Designing a minibinder for the sulfurtransferase TusA

Target, TusA: MRHVVDARGSFCPGPITELIKTYRKAQPGDEIELLATDPAAKSDVAAWAAKSKNEVVEVKEEQGYIRIVIRVTPKGG

Starting binder, the first template: PSLTDIGVARARARILAAHRASRDTGPGAFDHKLDAYARIVIETAREVALDEAGGSDSEAQVRELKRRIFIRLIPYILRLLQ

Computed backbone of the complex, before any changes:
Amino acid sequence: MRHVVDARGSFCPGPITELIKTYRKAQPGDEIELLATDPAAKSDVAAWAAKSKNEVVEVKEEQGYIRIVIRVTPKGG
Amino acid sequence: PSLTDIGVARARARILAAHRASRDTGPGAFDHKLDAYARIVIETAREVALDEAGGSDSEAQVRELKRRIFIRLIPYILRLLQ
Repeated sequence: MRHVVDARGSFCPGPITELIKTYRKAQPGDEIELLATDPAAKSDVAAWAAKSKNEVVEVKEEQGYIRIVIRVTPKGG
Repeated sequence: PSLTDIGVARARARILAAHRASRDTGPGAFDHKLDAYARIVIETAREVALDEAGGSDSEAQVRELKRRIFIRLIPYILRLLQ
């Protein structure tokens, strides 16, 4: 399943808090598509994904915004 | 100490106090608490920027400071919300 988080027009911490809220509801194997205009969102999401052991599977610069896709990975062994 | 270090220490203490005082439970509590703790970071960043900038705060300076504080506190906040 793909979840869309439209955070265009918001600044930190808004894009990350909305991402986290969606992530906790998602199941392993789901994808979360984050749409953001905050130029820091790319690095902030990358930092979060690395620490939470989720994958950033796409970063695409569109016209006027960035699209970031994260794949939710299972926790545990 | 950097402004980020000062802000992290203040925000962390305020978030812990708010967490311990909270009676918010049940469905949606995680989301409400996450939003509340994010607001504490925003307010703390504005306060720290104002204190150090002599009463002049630019949106860019506050935005950068709150970003740095929040990113540093994400693991702590999520640990509280377990």

Every structure and binding outcome described here is a computational prediction, not a measurement.

1. Q: Asp35, in the binder's second helix, forms a salt bridge with the target's Lys21 but also sits near the like charge of its Glu18. Is the Asp35Leu mutant predicted to bind more strongly? A: No, it is predicted to bind far more weakly, and the template is kept. The mutant cannot be placed reliably on the target, so its contacts are unknown. Leucine removes any repulsion from Glu18, but giving up the attraction to Lys21 probably costs much more.

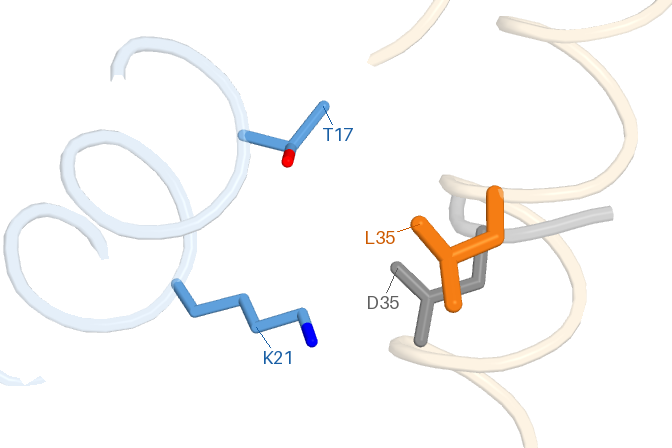
Asp35Leu is shown with the old side chain in gray, the new one in orange, and the target's Thr17 and Lys21 in blue. These views use one predicted model apiece and draw its polar contacts as dashes; some don't hold up in repeat predictions, and the text doesn't count them.

2. Q: Phe30, also in the binder's second helix, rests against the target's Ile20 and Arg24. How does predicted affinity change with Phe30Tyr? A: It holds steady, and the template keeps phenylalanine. Tyrosine still lies against Arg24 but no longer against Ile20. An aromatic ring beside the arginine may be enough here, with or without a hydroxyl group.

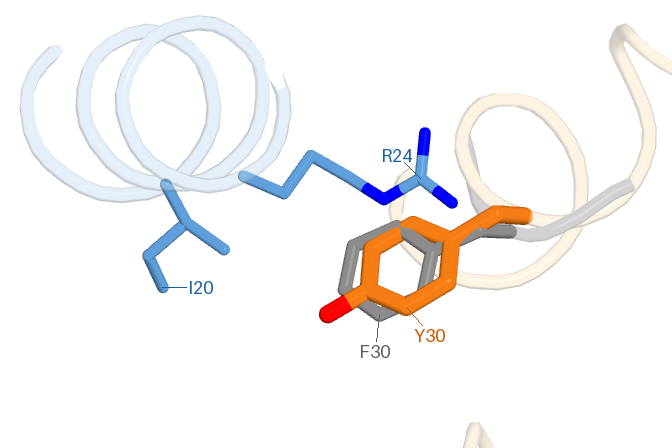
Phe30Tyr is shown beside the target's Ile20 and Arg24.

3. Q: One helical turn along, the binder's Leu34 nestles among the target's Thr17, Ile20 and Lys21. Gain, loss or no change from Leu34Tyr? A: A loss in predicted binding, so leucine stays. Tyrosine touches Thr17 and Ile20 and makes a hydrogen bond to Thr17, but leaves Lys21. Other contacts shift too: the binder gains some with the target's Ala40 and Ile16, while its Lys66 loses a hydrogen bond to the target's backbone and its Phe70 parts from Thr17. The larger ring seems to alter how the binder sits, at a cost the new hydrogen bond does not repay.

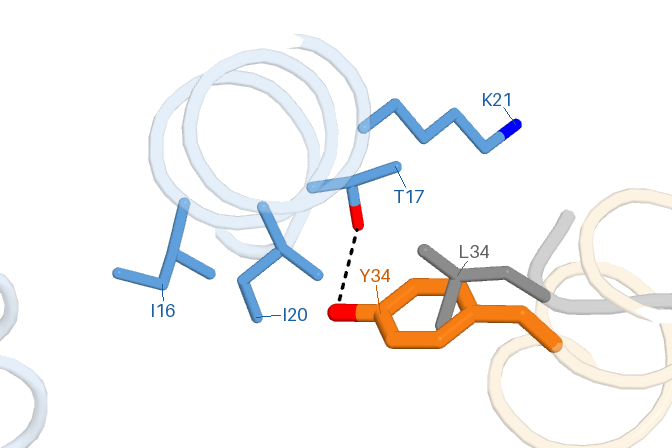
Leu34Tyr is shown with the target's Ile16, Thr17, Ile20 and Lys21.

4. Q: Leu34Gln puts a polar side chain of more similar size where leucine meets the target's Thr17, Ile20 and Lys21. How does predicted binding shift, if at all? A: It shifts sharply downward, and leucine again stays. No dependable bound arrangement emerges for this mutant. The likely reason is that an amide is costly to withdraw from water and cannot replace leucine's nonpolar contact with Ile20.

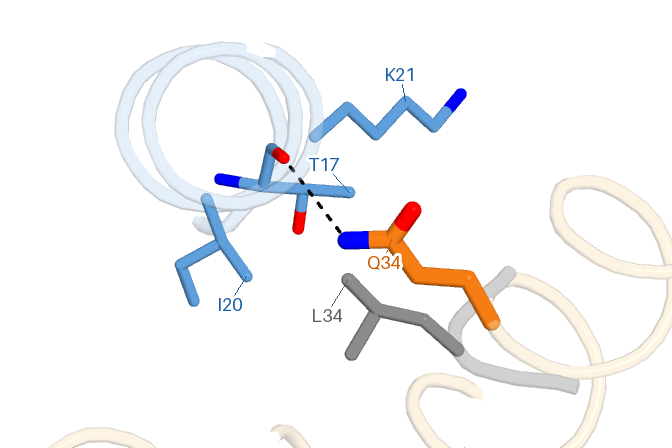
Leu34Gln is shown with the target's Thr17, Ile20 and Lys21.

5. Q: Ile42, further along the binder's second helix, leans on the target's Pro13. What's the verdict on Ile42Glu? A: Neutral, with predicted binding about the same, so the template stands. Glutamate makes no lasting contact with the target, while the binder's Lys66 now touches Pro13. That may compensate, or the isoleucine may simply have contributed little.

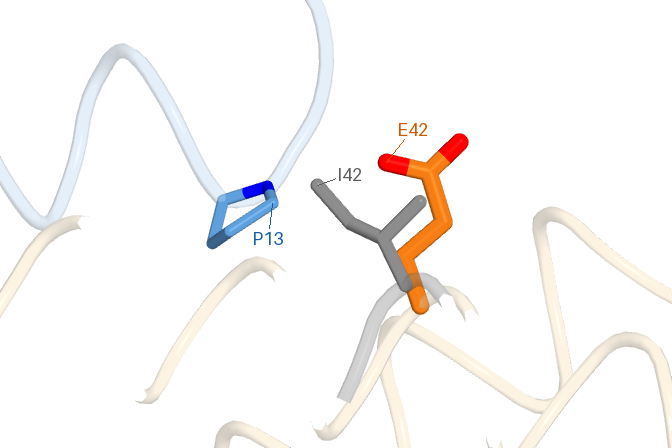
Ile42Glu is shown near the target's Pro13.

6. Q: Asp31, in the binder's second helix, lies against the target's Lys21. Is the Asp31Gln mutant predicted to bind more strongly? A: No, it is expected to bind more weakly, and aspartate is retained. Glutamine touches Lys21 as well, so the contacts alone do not explain the drop. A negative charge may be useful near the target's basic Lys21, Arg24 and Lys25.

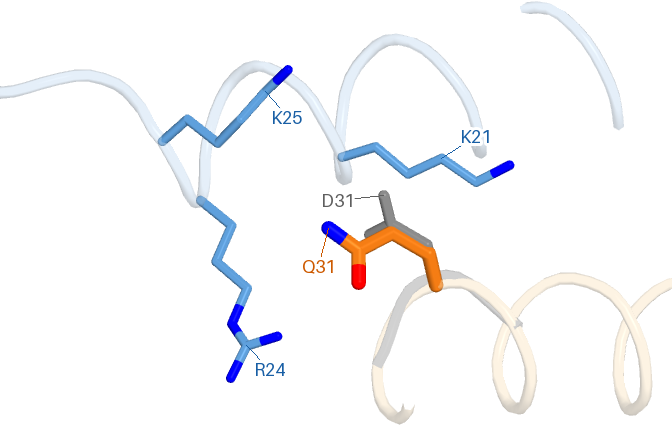
Asp31Gln is shown with the target's Lys21, Arg24 and Lys25.

7. Q: Lys66, in the binder's third helix, touches Cys12 in a target loop and forms a hydrogen bond to its backbone. What happens to predicted affinity with Lys66Arg? A: It rises greatly, and this mutant becomes the template. Arginine keeps the backbone hydrogen bond and gains no new partner, so the size of the effect is not evident from the contacts. Its flat guanidinium group has several hydrogen-bond donors and may meet the backbone with better geometry.

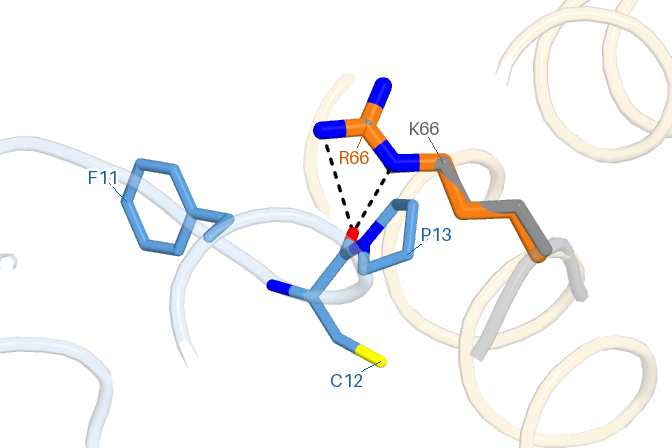
Lys66Arg is shown beside the target's Phe11, Cys12 and Pro13.

8. Q: In this template, Ile74 of the binder's third helix only grazes the target's Ile16 and Trp48. Gain, loss or no change from Ile74Leu? A: A predicted gain, and the substitution joins Arg66 in the template. Leucine settles against the target's Ile20, and the binder's Leu78 now reaches that residue too. Leucine and isoleucine are isomers, so a subtle change in nonpolar fit is plausible, though these contacts may not be the whole explanation.

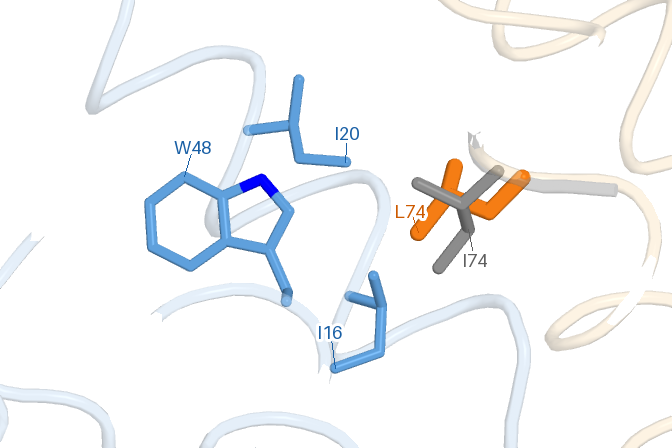
Ile74Leu is shown with the target's Ile16, Ile20 and Trp48.

9. Q: Asp35Pro replaces the binder aspartate that pairs with the target's Lys21 and lies near its Glu18. Which way, if any, does predicted binding move? A: It moves downward, and aspartate stays. Proline touches the target's Thr17 and Lys21 but cannot form a salt bridge, and the binder's Phe70 loses contact with the target's Cys12 and Thr17. As with leucine at this position, the missing charge is a likely cause. Proline also lacks a backbone amide hydrogen and may disturb the second helix.

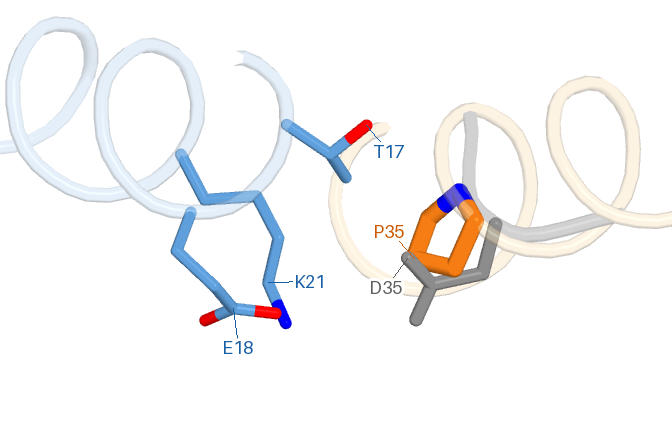
Asp35Pro is shown with the target's Thr17, Glu18 and Lys21.

10. Q: Gln82, in the loop that ends the binder, has no persistent contact with the target. What's the verdict on Gln82Asn? A: Neutral, with predicted binding essentially unchanged, so the substitution is not carried forward. Asparagine finds no stable partner either. Shortening an amide side chain outside the interface presumably matters little.

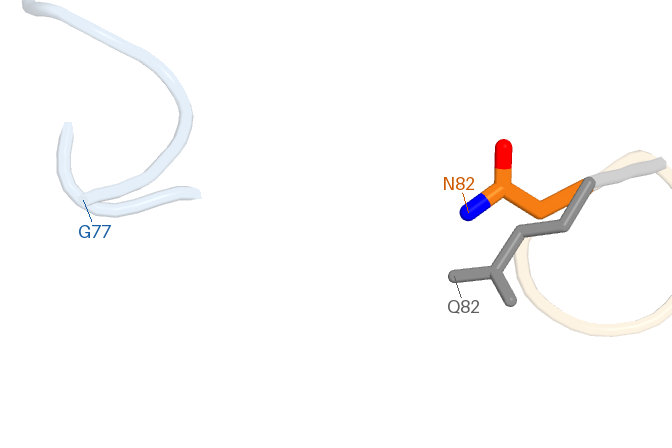
Gln82Asn is shown with the target's Gly77.

11. Q: Arg67, in the binder's third helix, lies against the target's Cys12, Ala40 and Asp44 and forms a salt bridge with Asp44. Is the Arg67Tyr mutant predicted to bind more strongly? A: No, its predicted binding is far weaker, and arginine stays. Tyrosine still touches Cys12 and Asp44, but the salt bridge is gone. The binder's Phe70, Ile71 and Leu78 also lose their respective contacts with the target's Cys12, Asp44 and Ile20. This suggests that the charge pair helps hold the third helix in place.

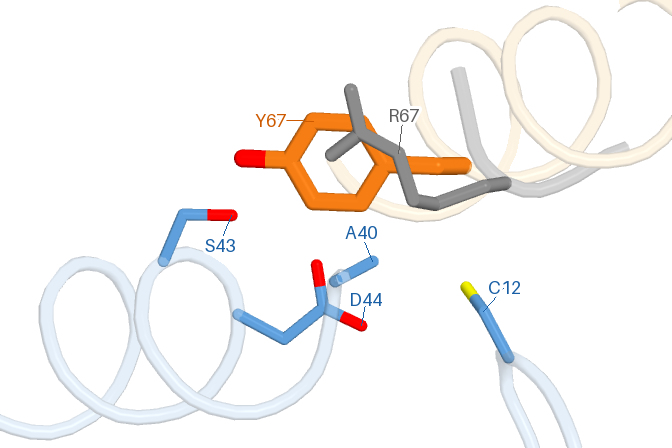
Arg67Tyr is shown with the target's Cys12, Ala40, Ser43 and Asp44.

12. Q: Asp35Glu lengthens the binder's acidic side chain that bridges to the target's Lys21, close to its Glu18. How does predicted affinity respond? A: It holds steady, and the template keeps aspartate. Glutamate preserves the salt bridge, remains near Glu18 and adds a hydrogen bond to the target's Thr17. Meanwhile, a salt bridge that this template has between the binder's Asp31 and the target's Lys25 is lost. Set beside the leucine and proline mutants, the result suggests that negative charge matters more than length at position 35.

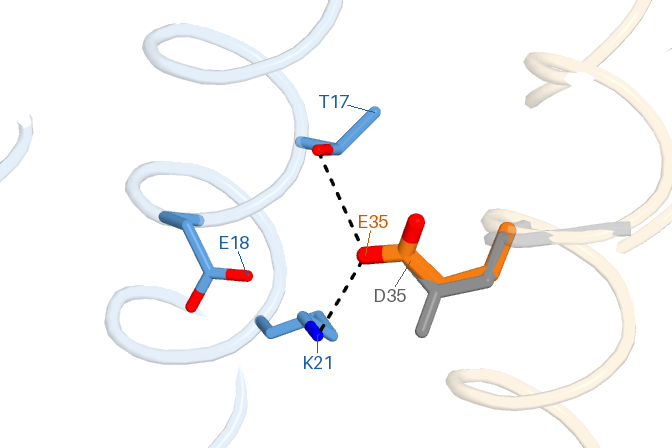
Asp35Glu is shown with the target's Thr17, Glu18 and Lys21.

13. Q: Thr4, in the binder's first helix, makes no regular contact with the target. Gain, loss or no change from Thr4Val? A: No real change in predicted binding, and threonine stays. Valine exchanges a hydroxyl for a methyl group and likewise sits apart from the target, probably too far away for the difference to count.

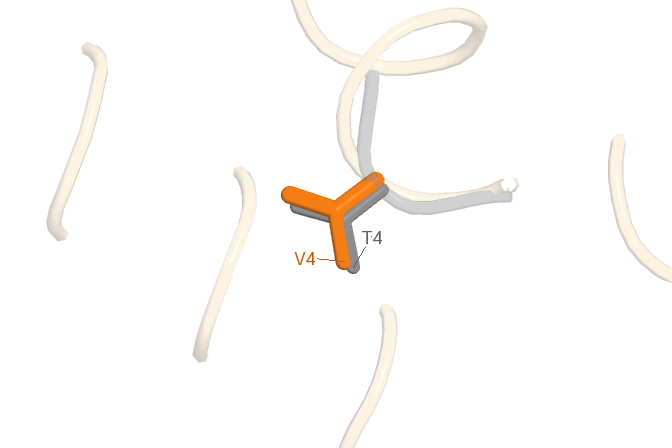
Thr4Val is shown with no target residue close enough to be drawn.

14. Q: Ile71, in the binder's third helix, rests on the target's Asp44. How does predicted binding shift, if at all, with Ile71Met? A: It shifts upward, and Met71 joins Arg66 and Leu74 in the template. Methionine keeps the contact with Asp44 and also reaches the target's Cys12. Its longer, flexible, unbranched side chain seems able to span a gap that isoleucine leaves open.

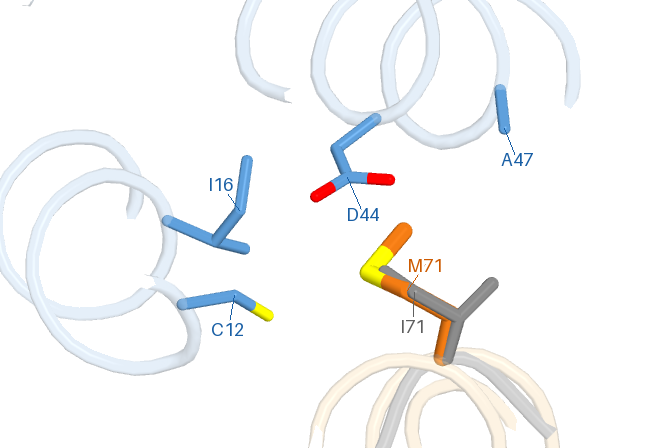
Ile71Met is shown with the target's Cys12, Ile16, Asp44 and Ala47.

15. Q: The binder's Leu74 sits against the target's Ile20. What's the verdict on Leu74Val? A: Neutral, with comparable predicted binding, so leucine remains. The smaller valine only brushes the target's Ile20 and Trp48, while the binder's Met71 picks up a contact with the target's Ile16. Methionine may make up for the lost packing, which would mean that the best size at position 74 depends on its neighbours.

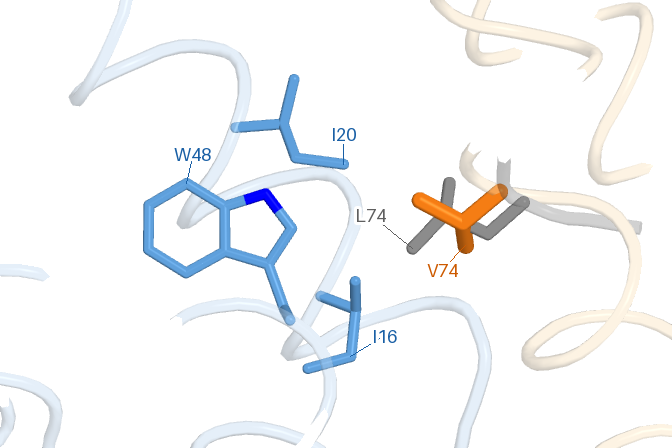
Leu74Val is shown with the target's Ile16, Ile20 and Trp48.

16. Q: The binder's Met71 touches the target's Cys12 and the acidic Asp44. Is the Met71Arg mutant predicted to bind more strongly? A: No, it is predicted to bind more weakly, and methionine stays. Arginine forms no salt bridge with Asp44. It makes a hydrogen bond to the target's Ser43 instead and gives up both of methionine's contacts. Despite the nearby acid, this position appears to suit nonpolar packing better than a positive charge.

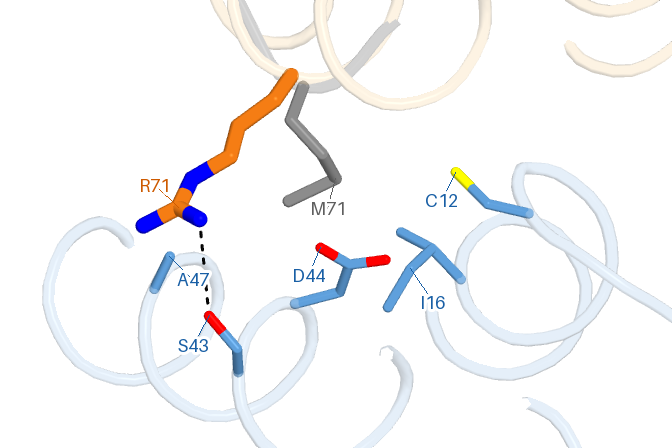
Met71Arg is shown with the target's Cys12, Ile16, Ser43, Asp44 and Ala47.

17. Q: The binder's Arg66 forms a hydrogen bond to the backbone of the target's Cys12. What happens to predicted affinity with Arg66Phe? A: It falls steeply, and arginine is kept. Phenylalanine lies against the target's Cys12 and Pro13, but its ring cannot supply the hydrogen bond. The binder's Ile42 also parts from Pro13, and its Met71 from Cys12. The ring probably crowds these neighbours while leaving the loop's backbone without its polar partner.

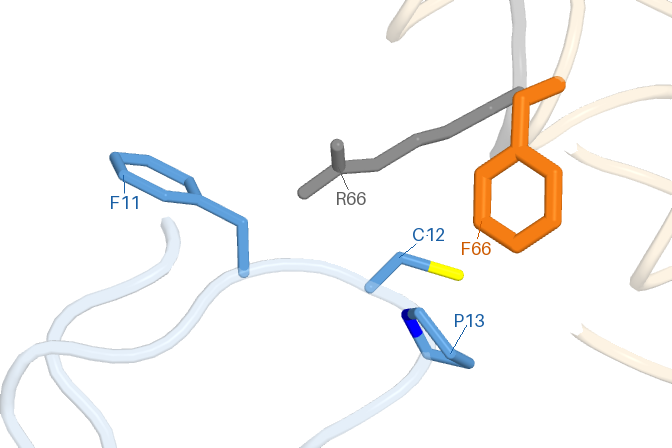
Arg66Phe is shown beside the target's Phe11, Cys12 and Pro13.

The best design of the series carries Lys66Arg, Ile71Met and Ile74Leu, all in the third helix. It is predicted to bind far better than the starting binder, and its interface is modelled with confidence.

Final binder: PSLTDIGVARARARILAAHRASRDTGPGAFDHKLDAYARIVIETAREVALDEAGGSDSEAQVRELRRRIFMRLLPYILRLLQ

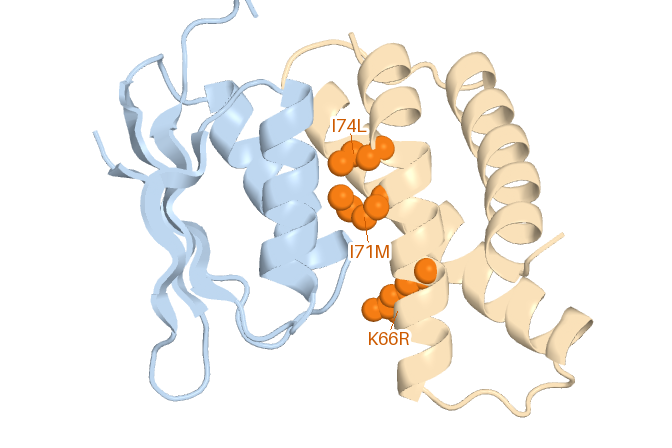
The whole final complex is shown with the target in pale blue, the binder in pale orange, and the side chains that differ from the start as orange spheres.

Against TusA, the predictions favor a binder whose second and third helices combine well-placed charges with close nonpolar packing. They favor arginine at binder position 66 to hydrogen-bond with the backbone of the target's Cys12, and arginine at 67 to pair with the target's Asp44. Facing the target's Lys21, they favor acids: aspartate at 31, and aspartate or glutamate at 35.

For packing, they favor leucine at binder position 34, against the target's Thr17 and Ile20, and methionine at 71, between the target's Cys12 and Asp44. Leucine at 74 meets Ile20, although valine does about as well with Met71 present. The binder's Phe70 lies across the target's Cys12, Pro13, Ile16 and Thr17, but no mutant tests its importance. Binder positions 30 and 42 each tolerate the one substitution tried, as do 4 and 82 outside the interface.

The changes to avoid, according to these predictions, are removing the negative charge at binder position 31 or 35, placing a bulky ring or a polar amide at 34, exchanging the arginine at 66 or 67 for an aromatic residue, and putting arginine at 71.